A tyrosine that offers a hydrogen bond amid hydrophobic side chains marks this site on a pyrimidine/purine nucleoside phosphorylase from Gallionella sp. The binder is an antibody Fv. All the structures and binding outcomes here come from computation, and none has been measured.

Target sequence: MSDKFENVSVGKIANVFFDGKCVSHSVYFADGTRKTCGVIMPNSQLNFEVGVPELMEITGGTCQVKIKGESAFKTYTAGTSFKVAENSSFDIHAGADAVNYVCSFG

Starting antibody: VH: EVQLVESGGGLVQPGRSLTLSCGASGFTLSSYDMHWVRQAPGKGLEWVSGISDDGSRTGYADSVKGRFIISRDNAKNSLYLHMRSLTAEDTALYYCAKVSLNSPGGPGVIAYWGQGTLVTVSS VL: QSVLTQPPSVSAAPGQKVAISCSGSTSYIDDLLISWYQQFPGTAPKLLLYDNNFRPSGIPDRFSGSKSGTSATLGITGLQTGDEAVYFCSTYDKRLNIALFGGGTKLTVL

Predicted complex (target, then binder):
Amino acid sequence: MSDKFENVSVGKIANVFFDGKCVSHSVYFADGTRKTCGVIMPNSQLNFEVGVPELMEITGGTCQVKIKGESAFKTYTAGTSFKVAENSSFDIHAGADAVNYVCSFG
Amino acid sequence: EVQLVESGGGLVQPGRSLTLSCGASGFTLSSYDMHWVRQAPGKGLEWVSGISDDGSRTGYADSVKGRFIISRDNAKNSLYLHMRSLTAEDTALYYCAKVSLNSPGGPGVIAYWGQGTLVTVSS
Amino acid sequence: QSVLTQPPSVSAAPGQKVAISCSGSTSYIDDLLISWYQQFPGTAPKLLLYDNNFRPSGIPDRFSGSKSGTSATLGITGLQTGDEAVYFCSTYDKRLNIALFGGGTKLTVL
């Protein structure tokens, strides 16, 4: 996993969720695809709704995630990822450190 | 299932006030930004007002600013639009609308609409 | 103040394709994502596409979207008489908690 995106455009307007507990920027690639890079603040417990499928790559920190329909939370750390199916949702709980992520679509 | 039921519309005289209500079910209102959007007969959609999930941020279209007040009562799962100084130009079907699809990948979108409540402002 | 401009109407025969344009008046629109709504007479609008080109579950893939700068397009292929409706483009600014709607495009399938 690269630490940097190269030759991309970044949307100047941030996506702000849950009163600032999660913040991201859109990143646009030459092939026309979009991802977001974001941060979930420490000790946050958030629920997100998903339309199209999403891949969440954790790039920093530790979180617990429970995807709709699963029975238990699972731990994700830097270098790990999880997929959320279309028309679904997930709970994500950040630990003591901020959680950094990249979200991809499809 | 998400349901939004608007009420409080009716026939009112110009210059009078009216309060619209929207009862929400199938979701926890306090987790979502909410909006009022109106549609005059035979016309397009016009955004009227929005309110953040905790009520701390509100926005208004220029056409209603200073006359309309959006509010929410999260304990009652209800959204309100307090309308003052009504004119014939306010005649419309008023929709309650819910923002959804707010994932880590995006800001969300107005995804769910009620069926609307009709306000007619006429002498 | 930013506006979204759509043609008032478009038409095509069944089986054909159409494109419905949506043009933003200012560069502010460049940084925002576009959604599209379908509205049949007497009904509430229905979300058709979001985030420029994402289809919610249940929307057939003959509906597609794109955005370039301040301009967006809704594409519909394989037109059916049941596609006759008004189509609105829209954008949502979560930070300011405001939304904008285009004037709507009436699609007639002849």

Numbering runs sequentially along each chain. Antibody residues carry HC (heavy chain) or LC (light chain), and all others belong to the target. The tyrosine is Y101, and the antibody's CDR-H3 loop reaches it with HC P104. Each trial is compared with the incumbent, the best design so far.

## Trial 1: HC 105 and 106

The changes are G to E at HC position 105 and G to K at HC position 106, both in CDR-H3. The first glycine's backbone hydrogen-bonds to R34, and the second grazes N15 and F17. Predicted affinity falls sharply. No reliable bound structure emerges. The loop may lack room for long, charged side chains, though neither change is isolated.

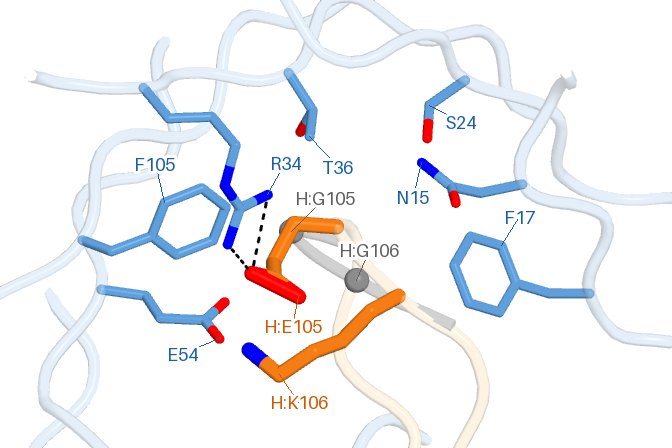
G to E at HC position 105 and G to K at HC position 106 near N15, F17 and R34, with old side chains gray, new ones orange and target residues blue. These views use one predicted model apiece and draw its polar contacts as dashes; only those that persist from model to model count as bonds in the text.

## Trial 2: HC 101

L to T at HC position 101 replaces a CDR-H3 leucine that only brushes E49, V50 and G51. The variant ranks far lower and cannot be placed with confidence. Such light contacts explain little, but a polar side chain may unsettle the loop.

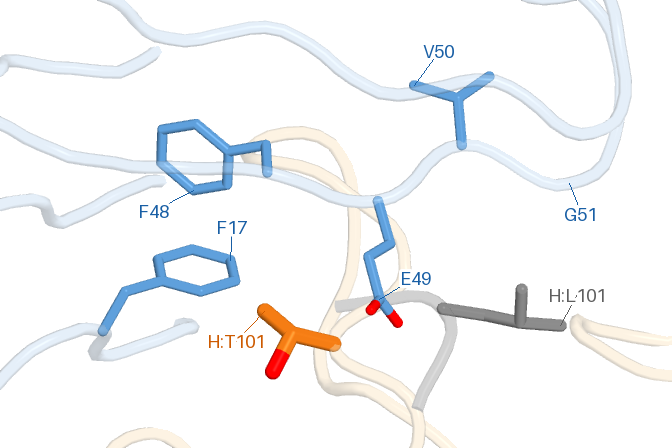
L to T at HC position 101, laid onto the earlier design's pose, near E49, V50 and G51.

## Trial 3: HC 31 and 54

S to N at HC position 31 alters a CDR-H1 residue with no lasting target contact. D to E at HC position 54, in CDR-H2, alters an acid close to the like-charged D19. The pair is predicted to improve binding and becomes the incumbent.

HC N31 skims F18 and N47, and HC E54 rests against D19, still charge to like charge. HC R57 loses its salt bridge to D19, but HC S56 now hydrogen-bonds to that residue and HC D53 to the F18 backbone. Better seating of CDR-H2 may be the reason, with neither change tested alone.

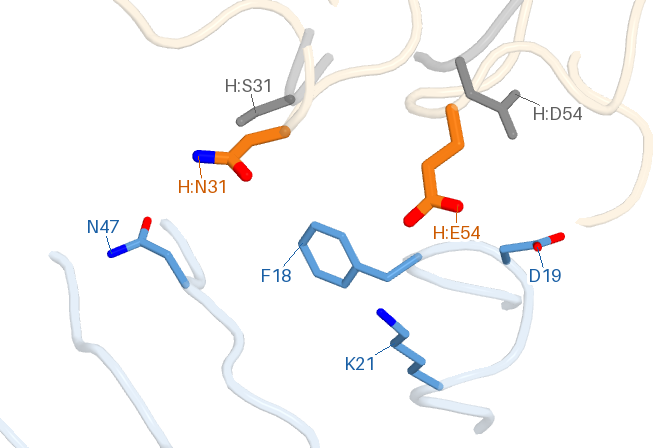
S to N at HC position 31 and D to E at HC position 54, near F18, D19 and N47.

## Trial 4: HC 101 and 107

L to V at HC position 101 comes with P to H at HC position 107. The leucine lightly touches E49 to G51, and the CDR-H3 proline lies against N15. This design ranks lower. The valine meets V50, the histidine turns to F105, and LC Y28, LC D31 and LC L32 leave I13. The binder may have shifted, through either change.

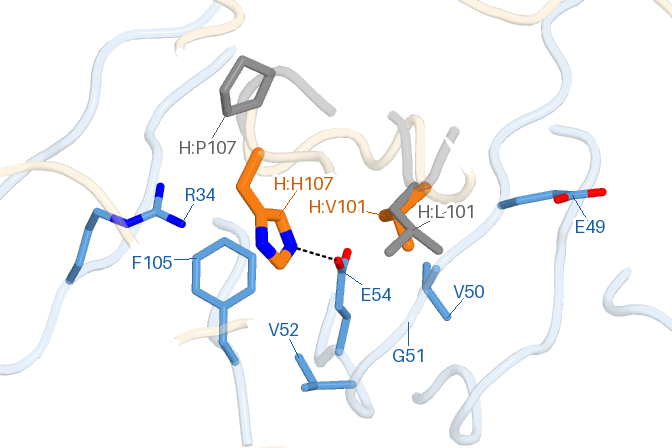
L to V at HC position 101 and P to H at HC position 107, near V50 and F105.

## Trial 5: HC 107

P to H at HC position 107 now comes alone, replacing the proline beside N15. It is predicted to weaken binding greatly. The histidine hydrogen-bonds to R34, while LC Y28 and LC D31 again leave I13. A polar ring seems to fit poorly here. Since the previous pair lost less, its valine was probably not the main problem.

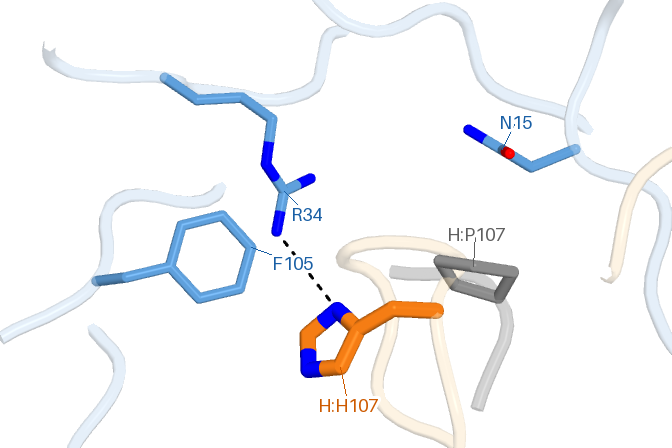
P to H at HC position 107, with N15, R34 and F105.

## Trial 6: LC 51

D to R at LC position 51 reverses the charge of a CDR-L2 residue that forms a salt bridge with R34. Predicted affinity is about unchanged, and the incumbent stays. The arginine sits near the like-charged R34 but bridges to the target's E54. With both charges within reach, one ion pair apparently substitutes for another.

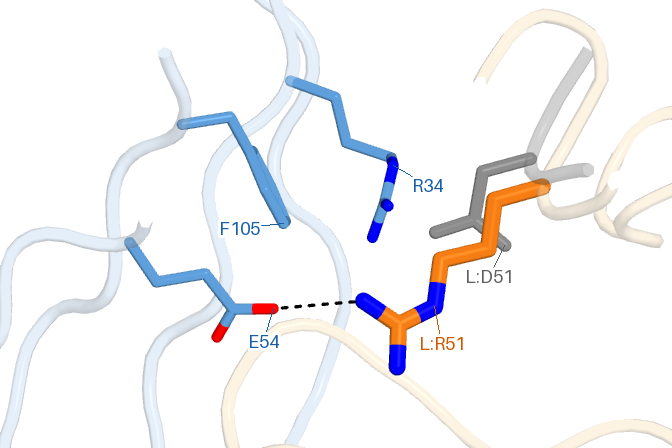
D to R at LC position 51, with the target's R34 and E54.

## Trial 7: HC 103

S to K at HC position 103 replaces a CDR-H3 serine that touches V50 and hydrogen-bonds to the target's E54. The change is predicted to impair binding. The lysine lies against F17 and F48 and forms no salt bridge. It is probably too long to reproduce the serine's short-range bond.

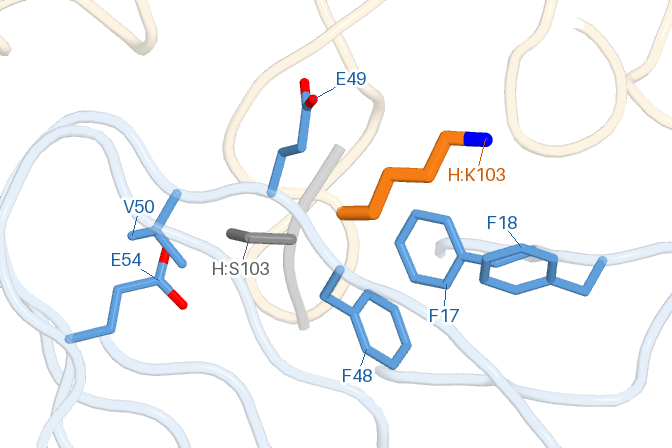
S to K at HC position 103, with the target's F17, F48, V50 and E54.

## Trial 8: HC 57 and 107

R to Y at HC position 57 accompanies P to H at HC position 107. The arginine rests on V16 and the proline on N15. The result ranks far lower. The tyrosine hardly reaches D19, and the histidine keeps the N15 contact. The histidine alone was similarly costly, so the tyrosine's effect is unclear.

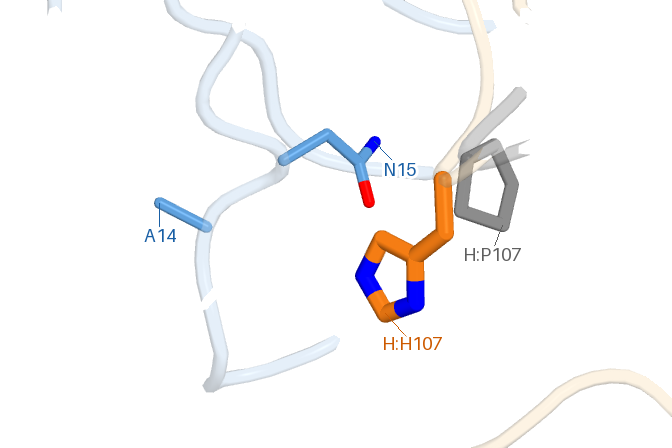
P to H at HC position 107, with A14 and N15.

## Trial 9: HC 53

D to T at HC position 53 alters a CDR-H2 aspartate that leans on F18 and hydrogen-bonds to its backbone. Predicted affinity rises sharply, making this the incumbent.

The threonine still touches F18 and now hydrogen-bonds to D19 through both its side chain and its backbone. HC S52 and the HC E54 backbone also bond to D19. Replacing a negative charge with a hydroxyl probably lets the loop close around the target's carboxylate.

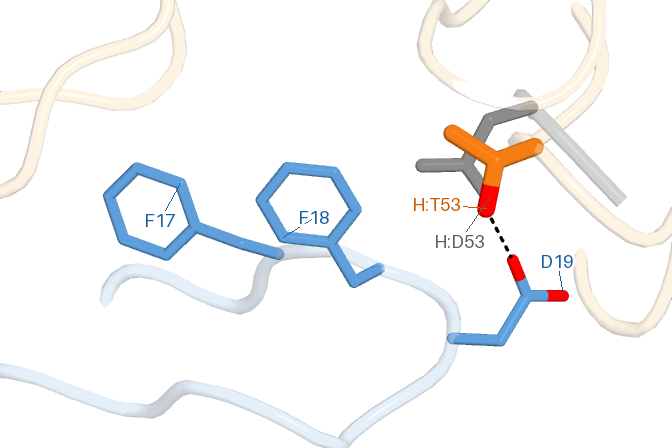
D to T at HC position 53, with F17, F18 and D19.

## Trial 10: HC 105 and LC 54

G to D at HC position 105 is paired with F to L at LC position 54. The glycine's backbone bonds to R34, and the CDR-L2 phenylalanine covers V52 and F105. Together they are predicted to impair binding severely. Both sets of contacts persist, but the aspartate presses against C103, F105 and the target's like-charged E54. Repulsion is a plausible cause, although the smaller leucine may contribute.

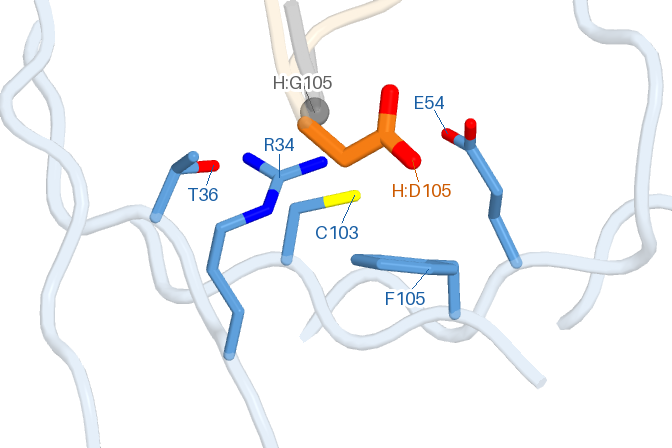
G to D at HC position 105, with the target's R34, E54, C103 and F105.

## Trial 11: HC 107

P to L at HC position 107 replaces the proline, which in this incumbent touches N15 and F17. The variant ranks about level and is not carried forward. Leucine keeps both contacts, though HC K98 and HC S100 lose their bonds to E49. Alongside the histidine results, this suggests that aliphatic character matters more than proline's ring.

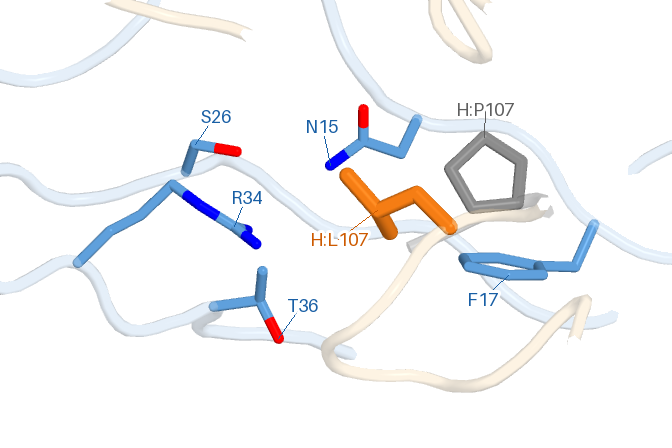
P to L at HC position 107, with N15 and F17.

## Trial 12: HC 53

T to A at HC position 53 trims the side chain that touches F18 and bonds to D19. Predicted affinity falls steeply. Alanine makes no persistent contact, and HC S52, HC E54 and HC G55 lose their hydrogen bonds to D19. Being uncharged is apparently not enough, and threonine's hydroxyl and branched shape probably organize the loop.

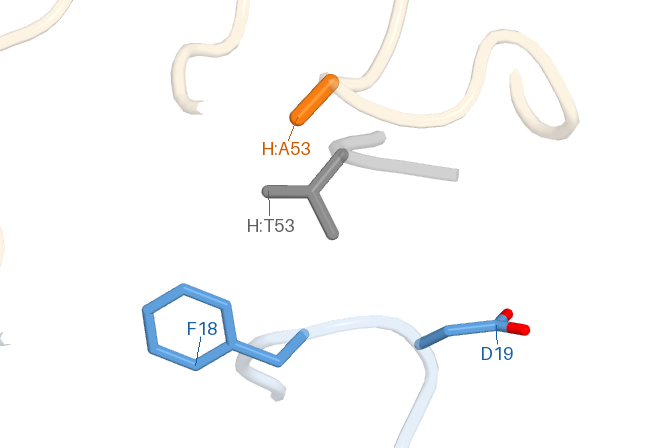
T to A at HC position 53, with F18 and D19.

## Trial 13: LC 50 and 54

The changes are Y to L at LC position 50 and F to Y at LC position 54. The framework tyrosine hydrogen-bonds to the V52 backbone, and the phenylalanine lies on V52 and F105. The design ranks much lower. Leucine touches V52 but has no hydroxyl to bond with. The new tyrosine leaves F105 for P53 and a hydrogen bond to E86, while staying on V52. Either lost interaction could matter.

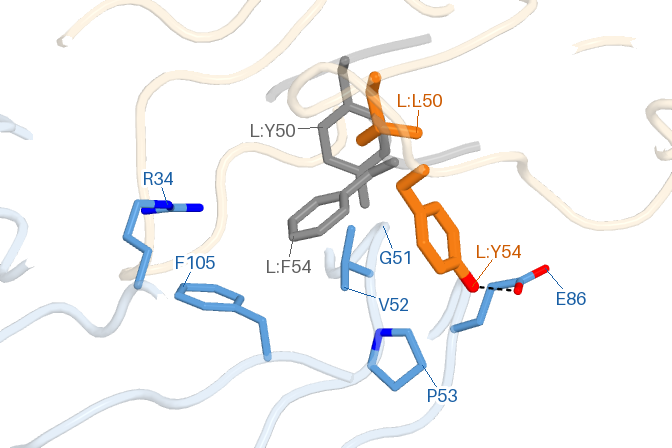
Y to L at LC position 50 and F to Y at LC position 54, near V52, P53, E86 and F105.

## Trial 14: HC 105

G to V at HC position 105 adds a side chain where only the backbone bonds to R34. This is predicted to weaken binding. Valine keeps that bond and touches the target's E54, C103, S104 and F105, but HC K98 and HC S100 release E49. Even uncharged bulk seems to displace the loop, consistent with the losses in both designs carrying an acid here.

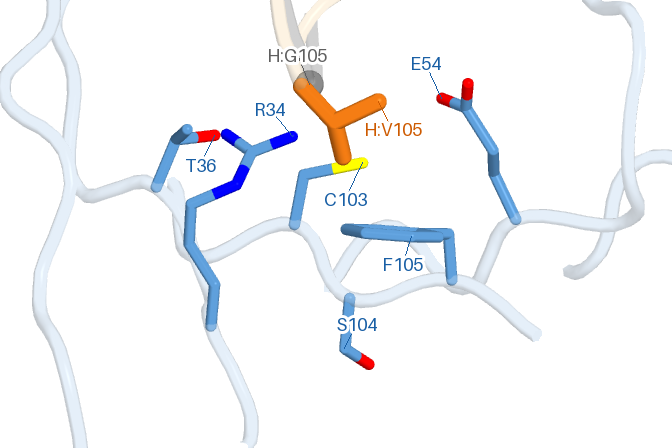
G to V at HC position 105, with the target's R34, E54, C103 and F105.

## Trial 15: LC 54

F to Y at LC position 54, alone this time, adds a hydroxyl to the ring on V52 and F105. Predicted affinity falls a long way. The ring keeps both partners, yet HC P104 loses its bond to Y101, and HC P107 leaves N15 and F17. The local contacts do not explain this, though the hydroxyl may shift the whole binder. This change could account for the loss in trial 13.

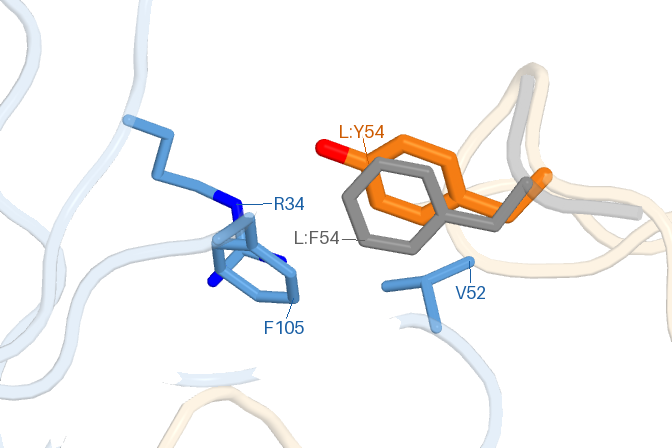
F to Y at LC position 54, with R34, V52 and F105.

## Trial 16: HC 56 and 104

S to R at HC position 56 comes with P to L at HC position 104. The serine hydrogen-bonds to D19. The proline nestles among F48, M56, F90, Y101 and C103, its backbone bonding to T36 and Y101. The pair ranks lower. Arginine touches D19 without bonding, and HC T53 and HC G55 lose backbone bonds to it. Leucine keeps the pocket contacts but loses the Y101 bond. Either disruption may be responsible.

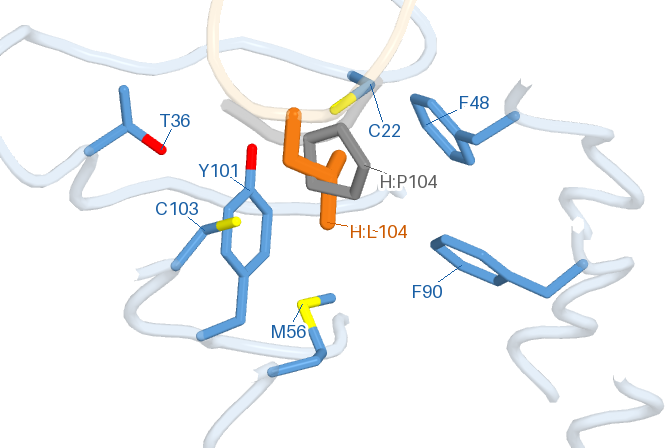
P to L at HC position 104, with T36, F48, M56, F90 and Y101.

## The final design

The best design comes from trial 9 and ranks far higher than the start, with a confidently predicted interface. It carries S to N at HC position 31, D to T at HC position 53 and D to E at HC position 54.

Final antibody: VH: EVQLVESGGGLVQPGRSLTLSCGASGFTLSNYDMHWVRQAPGKGLEWVSGISTEGSRTGYADSVKGRFIISRDNAKNSLYLHMRSLTAEDTALYYCAKVSLNSPGGPGVIAYWGQGTLVTVSS VL: QSVLTQPPSVSAAPGQKVAISCSGSTSYIDDLLISWYQQFPGTAPKLLLYDNNFRPSGIPDRFSGSKSGTSATLGITGLQTGDEAVYFCSTYDKRLNIALFGGGTKLTVL

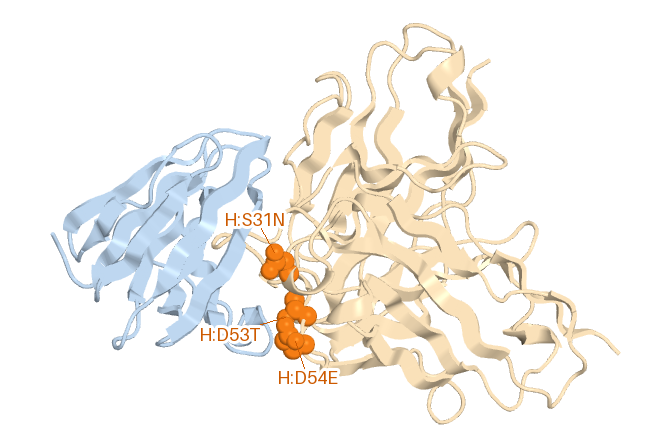
The whole final complex, with the target pale blue, the binder pale orange and side chains that differ from the start as orange spheres.

## What the target wants

At D19, the predictions favor neutral hydrogen-bond donors from HC S52, HC T53, HC S56 and the loop's backbone. Threonine at HC 53 is the clearest gain, outranking both aspartate and alanine.

Around Y101, they favor a compact CDR-H3, with a small hydroxyl at HC 103 for the target's E54, proline in the hydrophobic pocket at HC 104, glycine at HC 105, and proline or leucine at HC 107. HC Y32, HC K98 and HC S100 supply polar partners for E49, although those positions were never varied.

Over V52 and F105, they favor phenylalanine at LC 54, while LC 51 accepts either aspartate or arginine. The changes to avoid are threonine at HC 101, lysine at HC 103, added bulk at HC 105, histidine at HC 107 and tyrosine at LC 54.